# Nanobody substitutions against a bacterial pyrophosphokinase

The target is bacterial 2-amino-4-hydroxy-6-hydroxymethyldihydropteridine pyrophosphokinase.

Target sequence: MPVVYLGIGSNLGIREDNCLMAISLLEENGLKITKRSAMHETTPWGVRDQPKFINMAIEAETDISPLELLLLIKKIEGDMGRQPAVKWGPRVIDIDILLYGDMLLCEADLTIPHPLMQEREFVLRALSEIAPDIMHPVLGKTMKELFDAIAAVPEGQRGKK

Starting nanobody (VHH), numbered sequentially along the chain: EVQLVESGGGVVQPGRSLRLSCAASGFTISDYSMHWVRQAPGKGLEWIGNISWTGIKIYNPSLKSLVTISRDDSTNTLYLQMNSLRAEDTAIYYCARAGRGDGFSLRLFDYLDYWGKGTLVTVSS

Structure prediction before any mutation:
Amino acid sequence: MPVVYLGIGSNLGIREDNCLMAISLLEENGLKITKRSAMHETTPWGVRDQPKFINMAIEAETDISPLELLLLIKKIEGDMGRQPAVKWGPRVIDIDILLYGDMLLCEADLTIPHPLMQEREFVLRALSEIAPDIMHPVLGKTMKELFDAIAAVPEGQRGKK
Amino acid sequence: EVQLVESGGGVVQPGRSLRLSCAASGFTISDYSMHWVRQAPGKGLEWIGNISWTGIKIYNPSLKSLVTISRDDSTNTLYLQMNSLRAEDTAIYYCARAGRGDGFSLRLFDYLDYWGKGTLVTVSS
């Protein structure tokens, strides 16, 4: 069965409970959760008055296709009450596909590997906890290598991300 | 006001090269991940690639050998170099900016918060 990596985040309501609920709903719909990172709090960028995010990553096994997984994710986000809001504003839950095995997919609605994952320290931190040796299939570097590289960027430049 | 304006499109013969420009205003281009996306007639959006605020570039694997993304920070301009153009490269080409909000709002190009109007490239003999 393919091994997939998902990012999970929340900055509205009881954030930790929202992330746990999303994991439960993924399991109910056939994902076998095999690893979970710690939950990390991050400072919002842009809209300064919104609550801080809780972010985590999970490793799971699934036999559904990437498009089917995307549709399941959209359903779970809707069921949890994700509302139209100010763009980049608070959200009950975000679930995103980071990696789907070593697949390279560029479809109109879905890009795998996730095109921003290598730029987001909190993503690389979470993935380094649960899968430090997994290779980014385009960049040819492990999650640990990507995390170490972004962590070495001077703090002033990292704050722009 | 954030704006992105593409230019450099037009009719070009197969096998030729073309460079598209995207002039950005209202923000500093090097502070964001900047993306190129295209839409062929009757098709969905296709991601071409990006250049991150760190300068790291990632391309759609099917286009990697045909395209190069660059930016000029002094003119606040993003570029797409396309080589060996084929009829199937006929499309509207958009530049877009990725938002910098926390969390993983990453589906269906939702992470792209501002888009240009696009520039049409027609590859025709």
């Amino acid at each position: 069965m393919p091994v997939v990596y998902l990012g999970i985040g929340s900055n509205l309501g009881i954030r930790e409970d929202n992330c746990l609920m999303a994991i439960s709903l993924l399991e109910e719909n056939g994902l076998k959760i095999t690893k979970r990172s710690a939950m990390h709090e991050t400072t919002p960028w842009g809209v300064r008055d919104q609550p801080k995010f809780i972010n985590m990553a999970i490793e799971a096994e699934t036999d559904i296709s990437p498009l089917e997984l995307l549709l399941l994710i959209k359903k779970i986000e809707g069921d949890m009450g994700r509302q139209p809001a100010v763009k980049w504003g608070p959200r009950v839950i975000d679930i995103d596909i980071l990696l789907y095995g070593d697949m390279l997919l560029c479809e109109a609605d879905l890009t795998i590997p996730h095109p921003l994952m290598q730029e987001r320290e909190f993503v690389l931190r979470a993935l380094s906890e649960i899968a430090p040796d997994i290779m980014h299939p385009v960049l040819g570097k492990t999650m640990k290598e990507l995390f170490d590289a972004i962590a070495a960027v001077p703090e002033g430049q990292r704050g722009k991300k | 006001e954030v704006q992105l304006v593409e230019s450099g499109g037009g009719v070009v013969q197969p096998g030729r090269s073309l460079r598209l420009s995207c002039a950005a205003s209202g923000f500093t281009i090097s502070d964001y991940s900047m993306h190129w996306v295209r839409q062929a007639p009757g098709k969905g959006l296709e991601w071409i690639g990006n250049i991150s605020w760190t300068g790291i570039k990632i391309y759609n694997p099917s286009l990697k050998s045909l395209v190069t993304i660059s930016r000029d920070d002094s003119t606040n301009t993003l570029y797409l170099q396309m080589n060996s153009l084929r009829a199937e490269d006929t499309a509207i080409y958009y530049c877009a900016r990725a938002g910098r909000g926390d969390g993983f709002s990453l589906r269906l190009f939702d992470y792209l918060d501002y888009w240009g109007k696009g520039t049409l490239v027609t590859v025709s003999s």

All structures and binding outcomes here are computational predictions, and none has been measured.

## Design 1: Asp31Ile + Phe104Asn

In the binder, Asp31 of CDR1 has no stable partner, while Phe104 of CDR3 rests against target Gly7, Ile8, Asn55 and Phe122. Changing them to isoleucine and asparagine is predicted to weaken binding, so the starting nanobody remains the parent sequence. The variant has no reliable pose. Losing a hydrophobic side chain at 104 is a plausible cause, though neither substitution is tested alone.

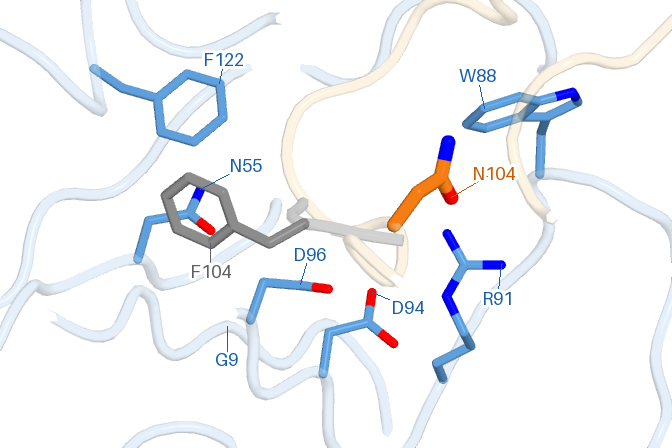
Phe104Asn overlaid on the parent pose, with the old side chain gray, the new one orange and target residues including Asn55, Asp96 and Phe122 blue. Dashes in these pictures mark polar contacts in a single prediction; the text goes by what most predictions agree on, which may be fewer bonds.

## Design 2: Asp102Ser + Leu108Ala

In CDR3, Asp102 only grazes target Thr42, Thr43 and Trp45, and Leu108 lies against target Asp109. With serine and alanine in their places, the design scores level with the parent sequence and is not kept. Ser102 hydrogen-bonds to target Thr42 and the Thr43 backbone and contacts Phe53 and Phe122, while Ala108 hardly reaches Asp109. The gain and loss may cancel.

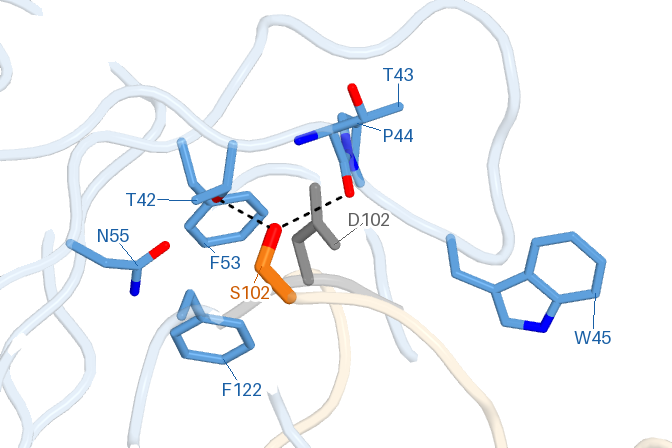
Asp102Ser beside target Thr42, Thr43, Phe53 and Phe122.

## Design 3: Trp53Gln + Arg100Tyr

Trp53 of CDR2 and Arg100 of CDR3 lean on Arg158 and Lys160, respectively, near the target's C-terminus. Substituting glutamine and tyrosine is expected to hurt. The new contacts cannot be assigned with confidence, but losing tryptophan's broad packing surface may contribute.

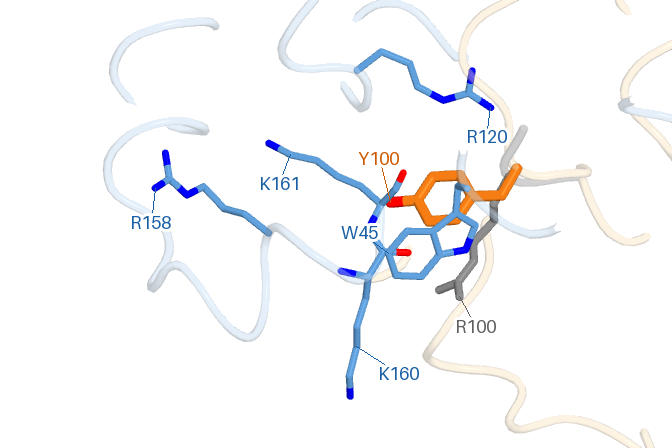
Arg100Tyr overlaid on the parent pose, near target Trp45, Arg158 and Lys160.

## Design 4: Asn50Arg + Phe104Tyr

Asn50 of CDR2, hydrogen-bonded to target Glu119, becomes arginine, and binder Phe104, next to target Phe122, gains a hydroxyl. The pair underperforms in silico and yields no dependable pose. Arginine may be too long for its site despite the nearby acid, or position 104 may disfavor a polar group.

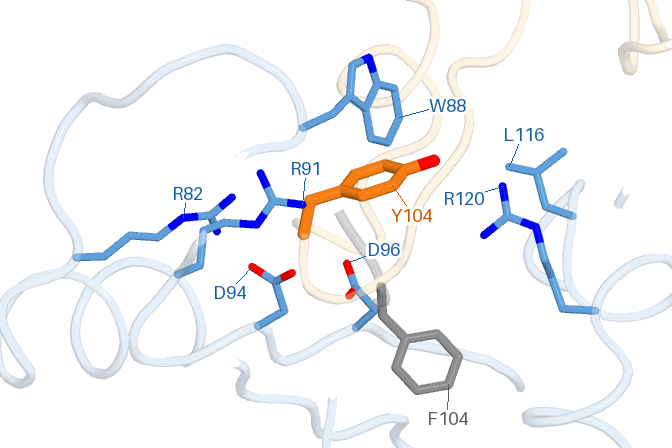
Phe104Tyr overlaid on the parent pose, among target Trp88, Asp94, Asp96 and Arg120.

## Design 5: Ser52Ala + Gly99Pro

Ser52 of CDR2 touches target Glu119, and the backbone of Gly99 in CDR3 hydrogen-bonds to target Arg120. Alanine and proline leave predicted binding about the same, and the parent sequence stands. Both interactions survive, and Pro99 adds packing against target Trp45 and Trp88. Other contacts come and go, with binder Ala98 leaving target Leu116, so losses may offset the additions.

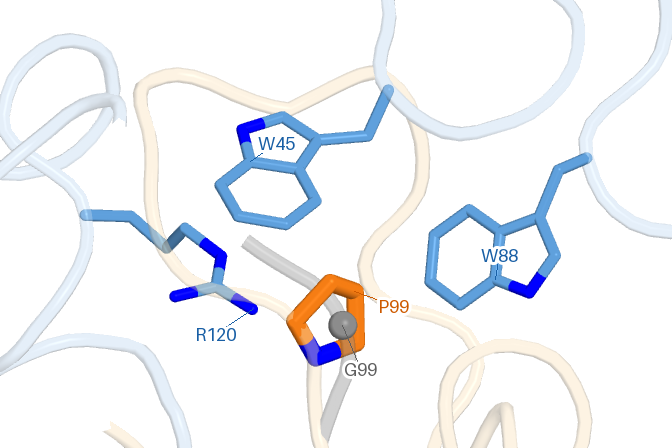
Gly99Pro near target Trp45, Trp88 and Arg120, with the parent overlaid on the new pose.

## Design 6: Tyr111Leu + Leu112Phe

In CDR3, Tyr111 sits against target Pro115 and Leu116, and the Leu112 backbone hydrogen-bonds to target Lys87. The substitutions bring no clear predicted change and are set aside. Leu111 contacts target Trp88 and Leu116, while Phe112 retains the backbone bond, suggesting an even trade.

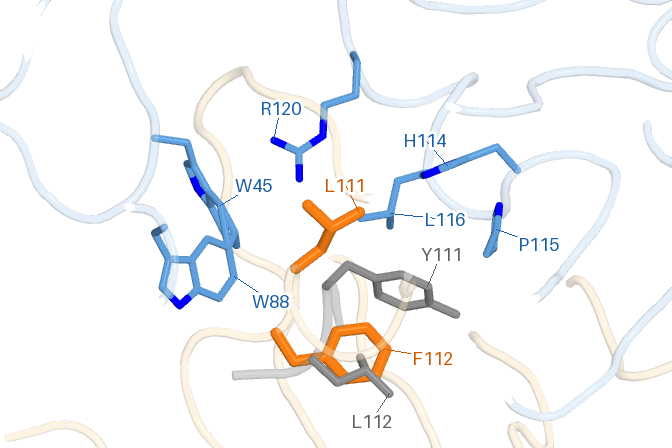
Tyr111Leu + Leu112Phe with target Trp88, Pro115 and Leu116.

## Design 7: Gly99Asp + Tyr111Leu

Binder Gly99, whose backbone bonds to target Arg120, becomes aspartate, and leucine again replaces the tyrosine on target Pro115 and Leu116. This design scores above the parent sequence and replaces it.

Asp99 keeps the backbone bond and forms a salt bridge with target Arg48, while Leu111 stays on target Leu116. An acid plausibly suits these arginine-bearing target loops, although Gly99Asp is never tested alone.

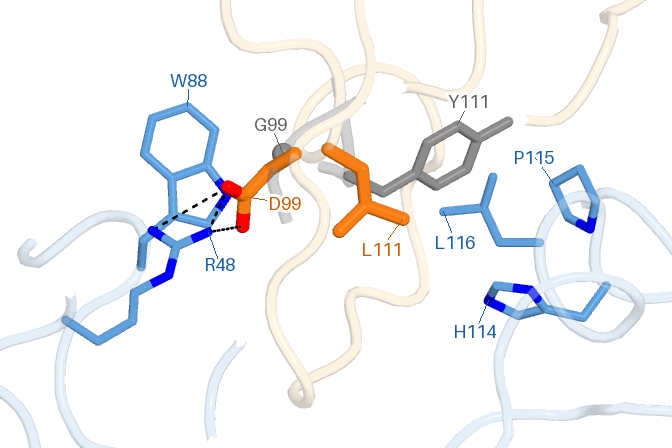
Gly99Asp + Tyr111Leu with target Arg48, Trp88, Pro115 and Leu116.

## Design 8: Ser52Asn + Ile58Val

In CDR2, Ser52 meets target Glu119, and Ile58 lies against target Gln118 and Leu139. Asparagine and valine give a predicted loss. Asn52 still touches Glu119, but the shorter Val58 reaches only Leu139. Binder Trp53 and Ile56 also lose target Ile150 and Leu139, respectively, so looser CDR2 packing may be responsible.

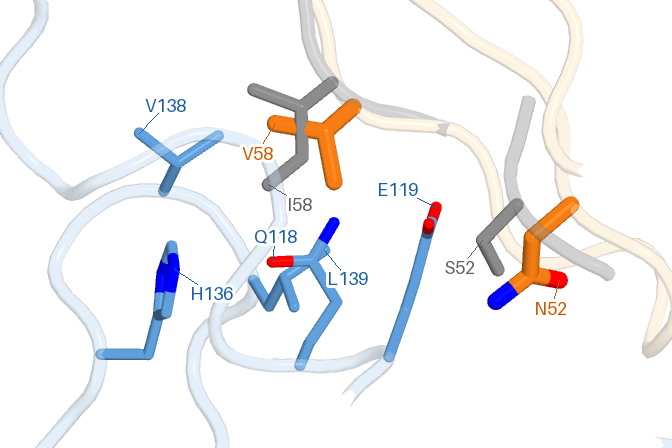
Ser52Asn + Ile58Val facing target Gln118, Glu119 and Leu139.

## Design 9: Asn50Tyr + Ile58Thr

Binder Asn50 now only brushes target Pro115, Gln118 and Glu119, while Ile58 contacts target Gln118 and Leu139. With tyrosine and threonine, the design scores far below the parent sequence. No trustworthy pose emerges. Tyrosine could crowd its site, and threonine would offer Leu139 less hydrophobic surface.

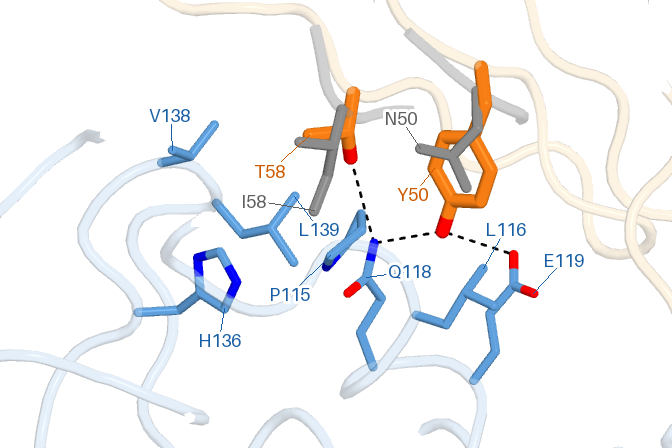
Asn50Tyr + Ile58Thr near target Pro115, Gln118, Glu119 and Leu139.

## Design 10: Ser52Lys + Arg100Lys

Lysine replaces both binder Ser52, beside target Glu119, and binder Arg100, which now rests on target Trp45. The result is a large predicted loss, with the binding geometry unresolved. Position 52 may lack room for a long side chain, and lysine has no flat guanidinium group to lay against tryptophan.

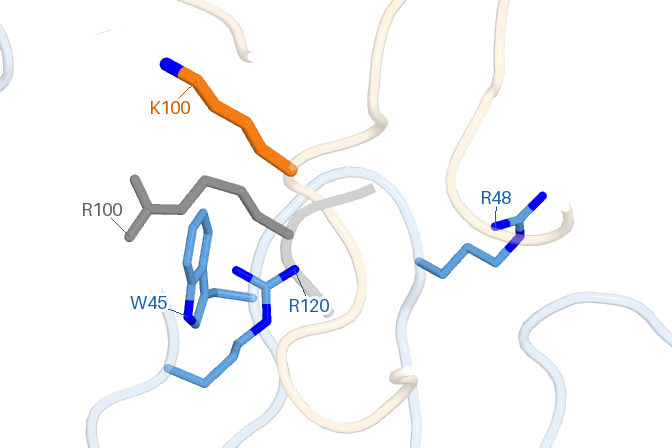
Arg100Lys near target Trp45, Arg48 and Arg120.

## Design 11: Trp53Arg + Arg100His

Binder Trp53 covers target Glu119, Ile150 and Val153 and hydrogen-bonds to the Glu119 backbone, while Arg100 contacts target Trp45. Arginine and histidine are expected to hurt badly. The variant cannot be placed reliably, but a charged residue at 53 seems a poor match for that largely hydrophobic patch.

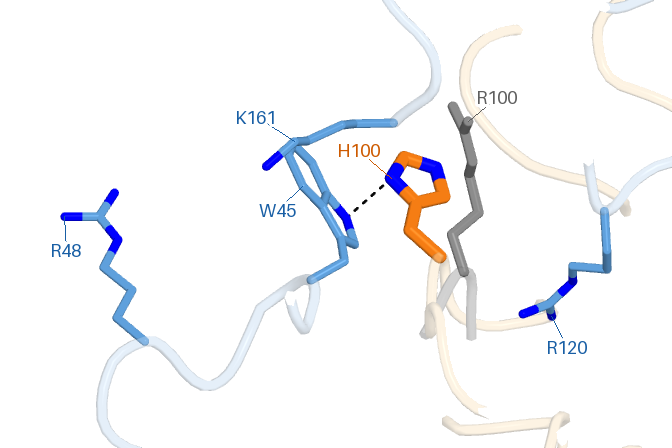
Arg100His near target Trp45, Arg48, Arg120 and Lys161.

## Design 12: Ser105Asp + Asp110Trp

In CDR3, Ser105 lightly touches target Asp96 and His114, and Asp110 has no consistent contact. The aspartate and tryptophan variant underperforms in silico. Without a credible pose the cause is uncertain, though binder Asp105 might repel target Asp96.

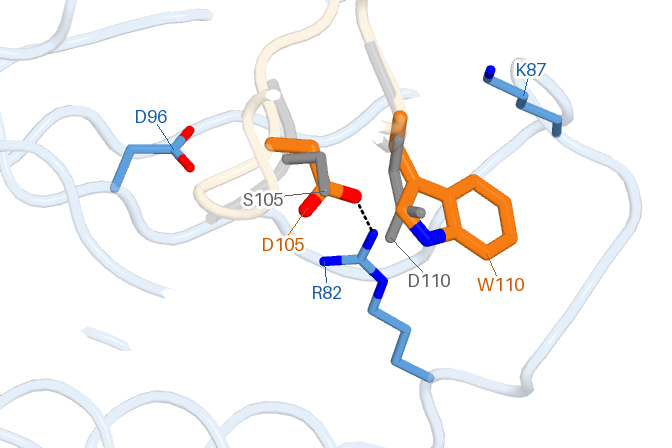
Ser105Asp + Asp110Trp with target Arg82, Lys87 and Asp96.

## Design 13: Phe104Leu + Leu106His

Binder Phe104 now sits among target Asp96, Phe122 and Val123, with a backbone hydrogen bond to Asp94. Binder Leu106 contacts target Leu70, Ile73 and Asp96, bonding to the last through its backbone. Leucine at 104 and histidine at 106 are predicted to strengthen binding, and both enter the parent sequence.

Leu104 fits against target Asp96, His114 and Phe122. His106 keeps the backbone bond, rests on target Leu70 and Lys74, and adds hydrogen bonds to Glu77, Asp96 and the Ile95 backbone. Histidine may satisfy polar groups that leucine cannot, while position 104 stays hydrophobic, but their contributions cannot be separated.

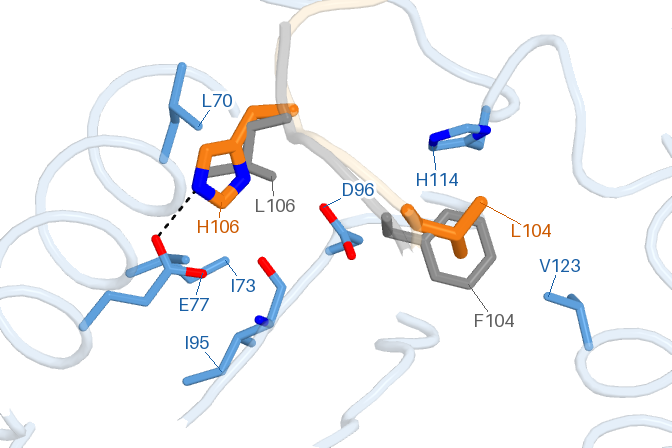
Phe104Leu + Leu106His among target Leu70, Glu77, Ile95, Asp96 and His114.

## Design 14: Asp110Glu + Leu112Phe

Binder Asp110 now skims target Lys87 and Trp88, and Leu112 scarcely reaches Lys87. With glutamate and phenylalanine, the design far outperforms the parent sequence in silico and takes its place.

Glu110 forms a salt bridge with target Arg82 and a backbone hydrogen bond to Trp88, and the Phe112 backbone bonds to target Lys87. Elsewhere, binder Asp99 gains a salt bridge with target Arg120 and binder Arg100 a backbone-to-backbone bond with target Trp45, although binder Arg107 loses its bridge to target Asp109. Glutamate's longer reach may help seat the loop, but the gain belongs to the pair.

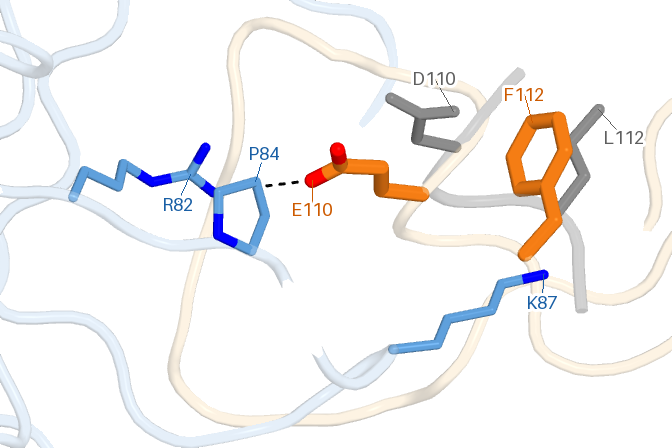
Asp110Glu + Leu112Phe beside target Arg82, Pro84 and Lys87.

## Design 15: Asp31His + Gly101Trp

Binder Asp31 now lies against target Trp45, and the backbone of Gly101 in CDR3 hydrogen-bonds to target Arg120. Histidine and tryptophan are predicted to weaken binding sharply. His31 only grazes target Gly159, and Trp101 meets target Pro44 without the Arg120 bond. Binder Asp99, Arg100 and Asp102 lose their polar links to target Arg120, Trp45 and Thr42, respectively, suggesting that bulk at 101 may displace this stretch.

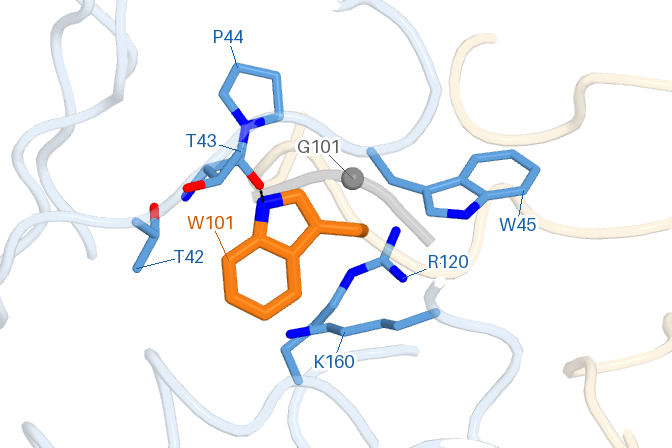
Gly101Trp near target Thr42, Pro44, Trp45 and Arg120.

## The best design and what the target favors

Design 14 is the best overall and scores far above the starting nanobody. It carries Gly99Asp + Phe104Leu + Leu106His + Asp110Glu + Tyr111Leu + Leu112Phe, all in CDR3, and its interface is confidently modelled.

Final sequence: EVQLVESGGGVVQPGRSLRLSCAASGFTISDYSMHWVRQAPGKGLEWIGNISWTGIKIYNPSLKSLVTISRDDSTNTLYLQMNSLRAEDTAIYYCARADRGDGLSHRLFELFDYWGKGTLVTVSS

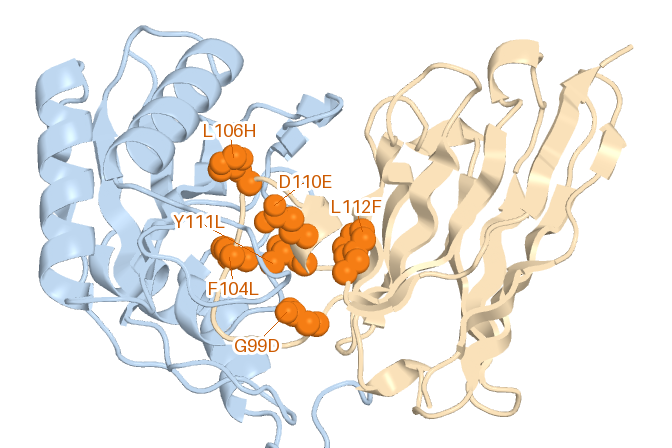
The final complex, with the target pale blue, the binder pale orange and the substituted side chains as orange spheres.

The predictions favor a CDR3 that complements the target's charges: acids at 99 and 110 for target Arg120 and Arg82, and histidine at 106 and arginine at 107 for target Glu77. Leucines at 104 and 111 supply hydrophobic contact with target Phe122 and Leu116. Binder Arg100 on target Trp45, and backbone bonds from Gly101 and Gly103 to target Arg120, complete the core of this arrangement.

In CDR2, they favor a small residue at 52 beside target Glu119, tryptophan at 53 against target Ile150 and Val153, and isoleucine at 58 against target Leu139. Framework Trp47, never varied, adds packing around target Pro115.

The designs with predicted losses argue against larger side chains at binder positions 50, 52 and 101, polar replacements at 53 and 104, shortening Ile58, replacing Arg100, and placing an acid at 105. Because the substitutions come in pairs, each of these preferences remains an inference.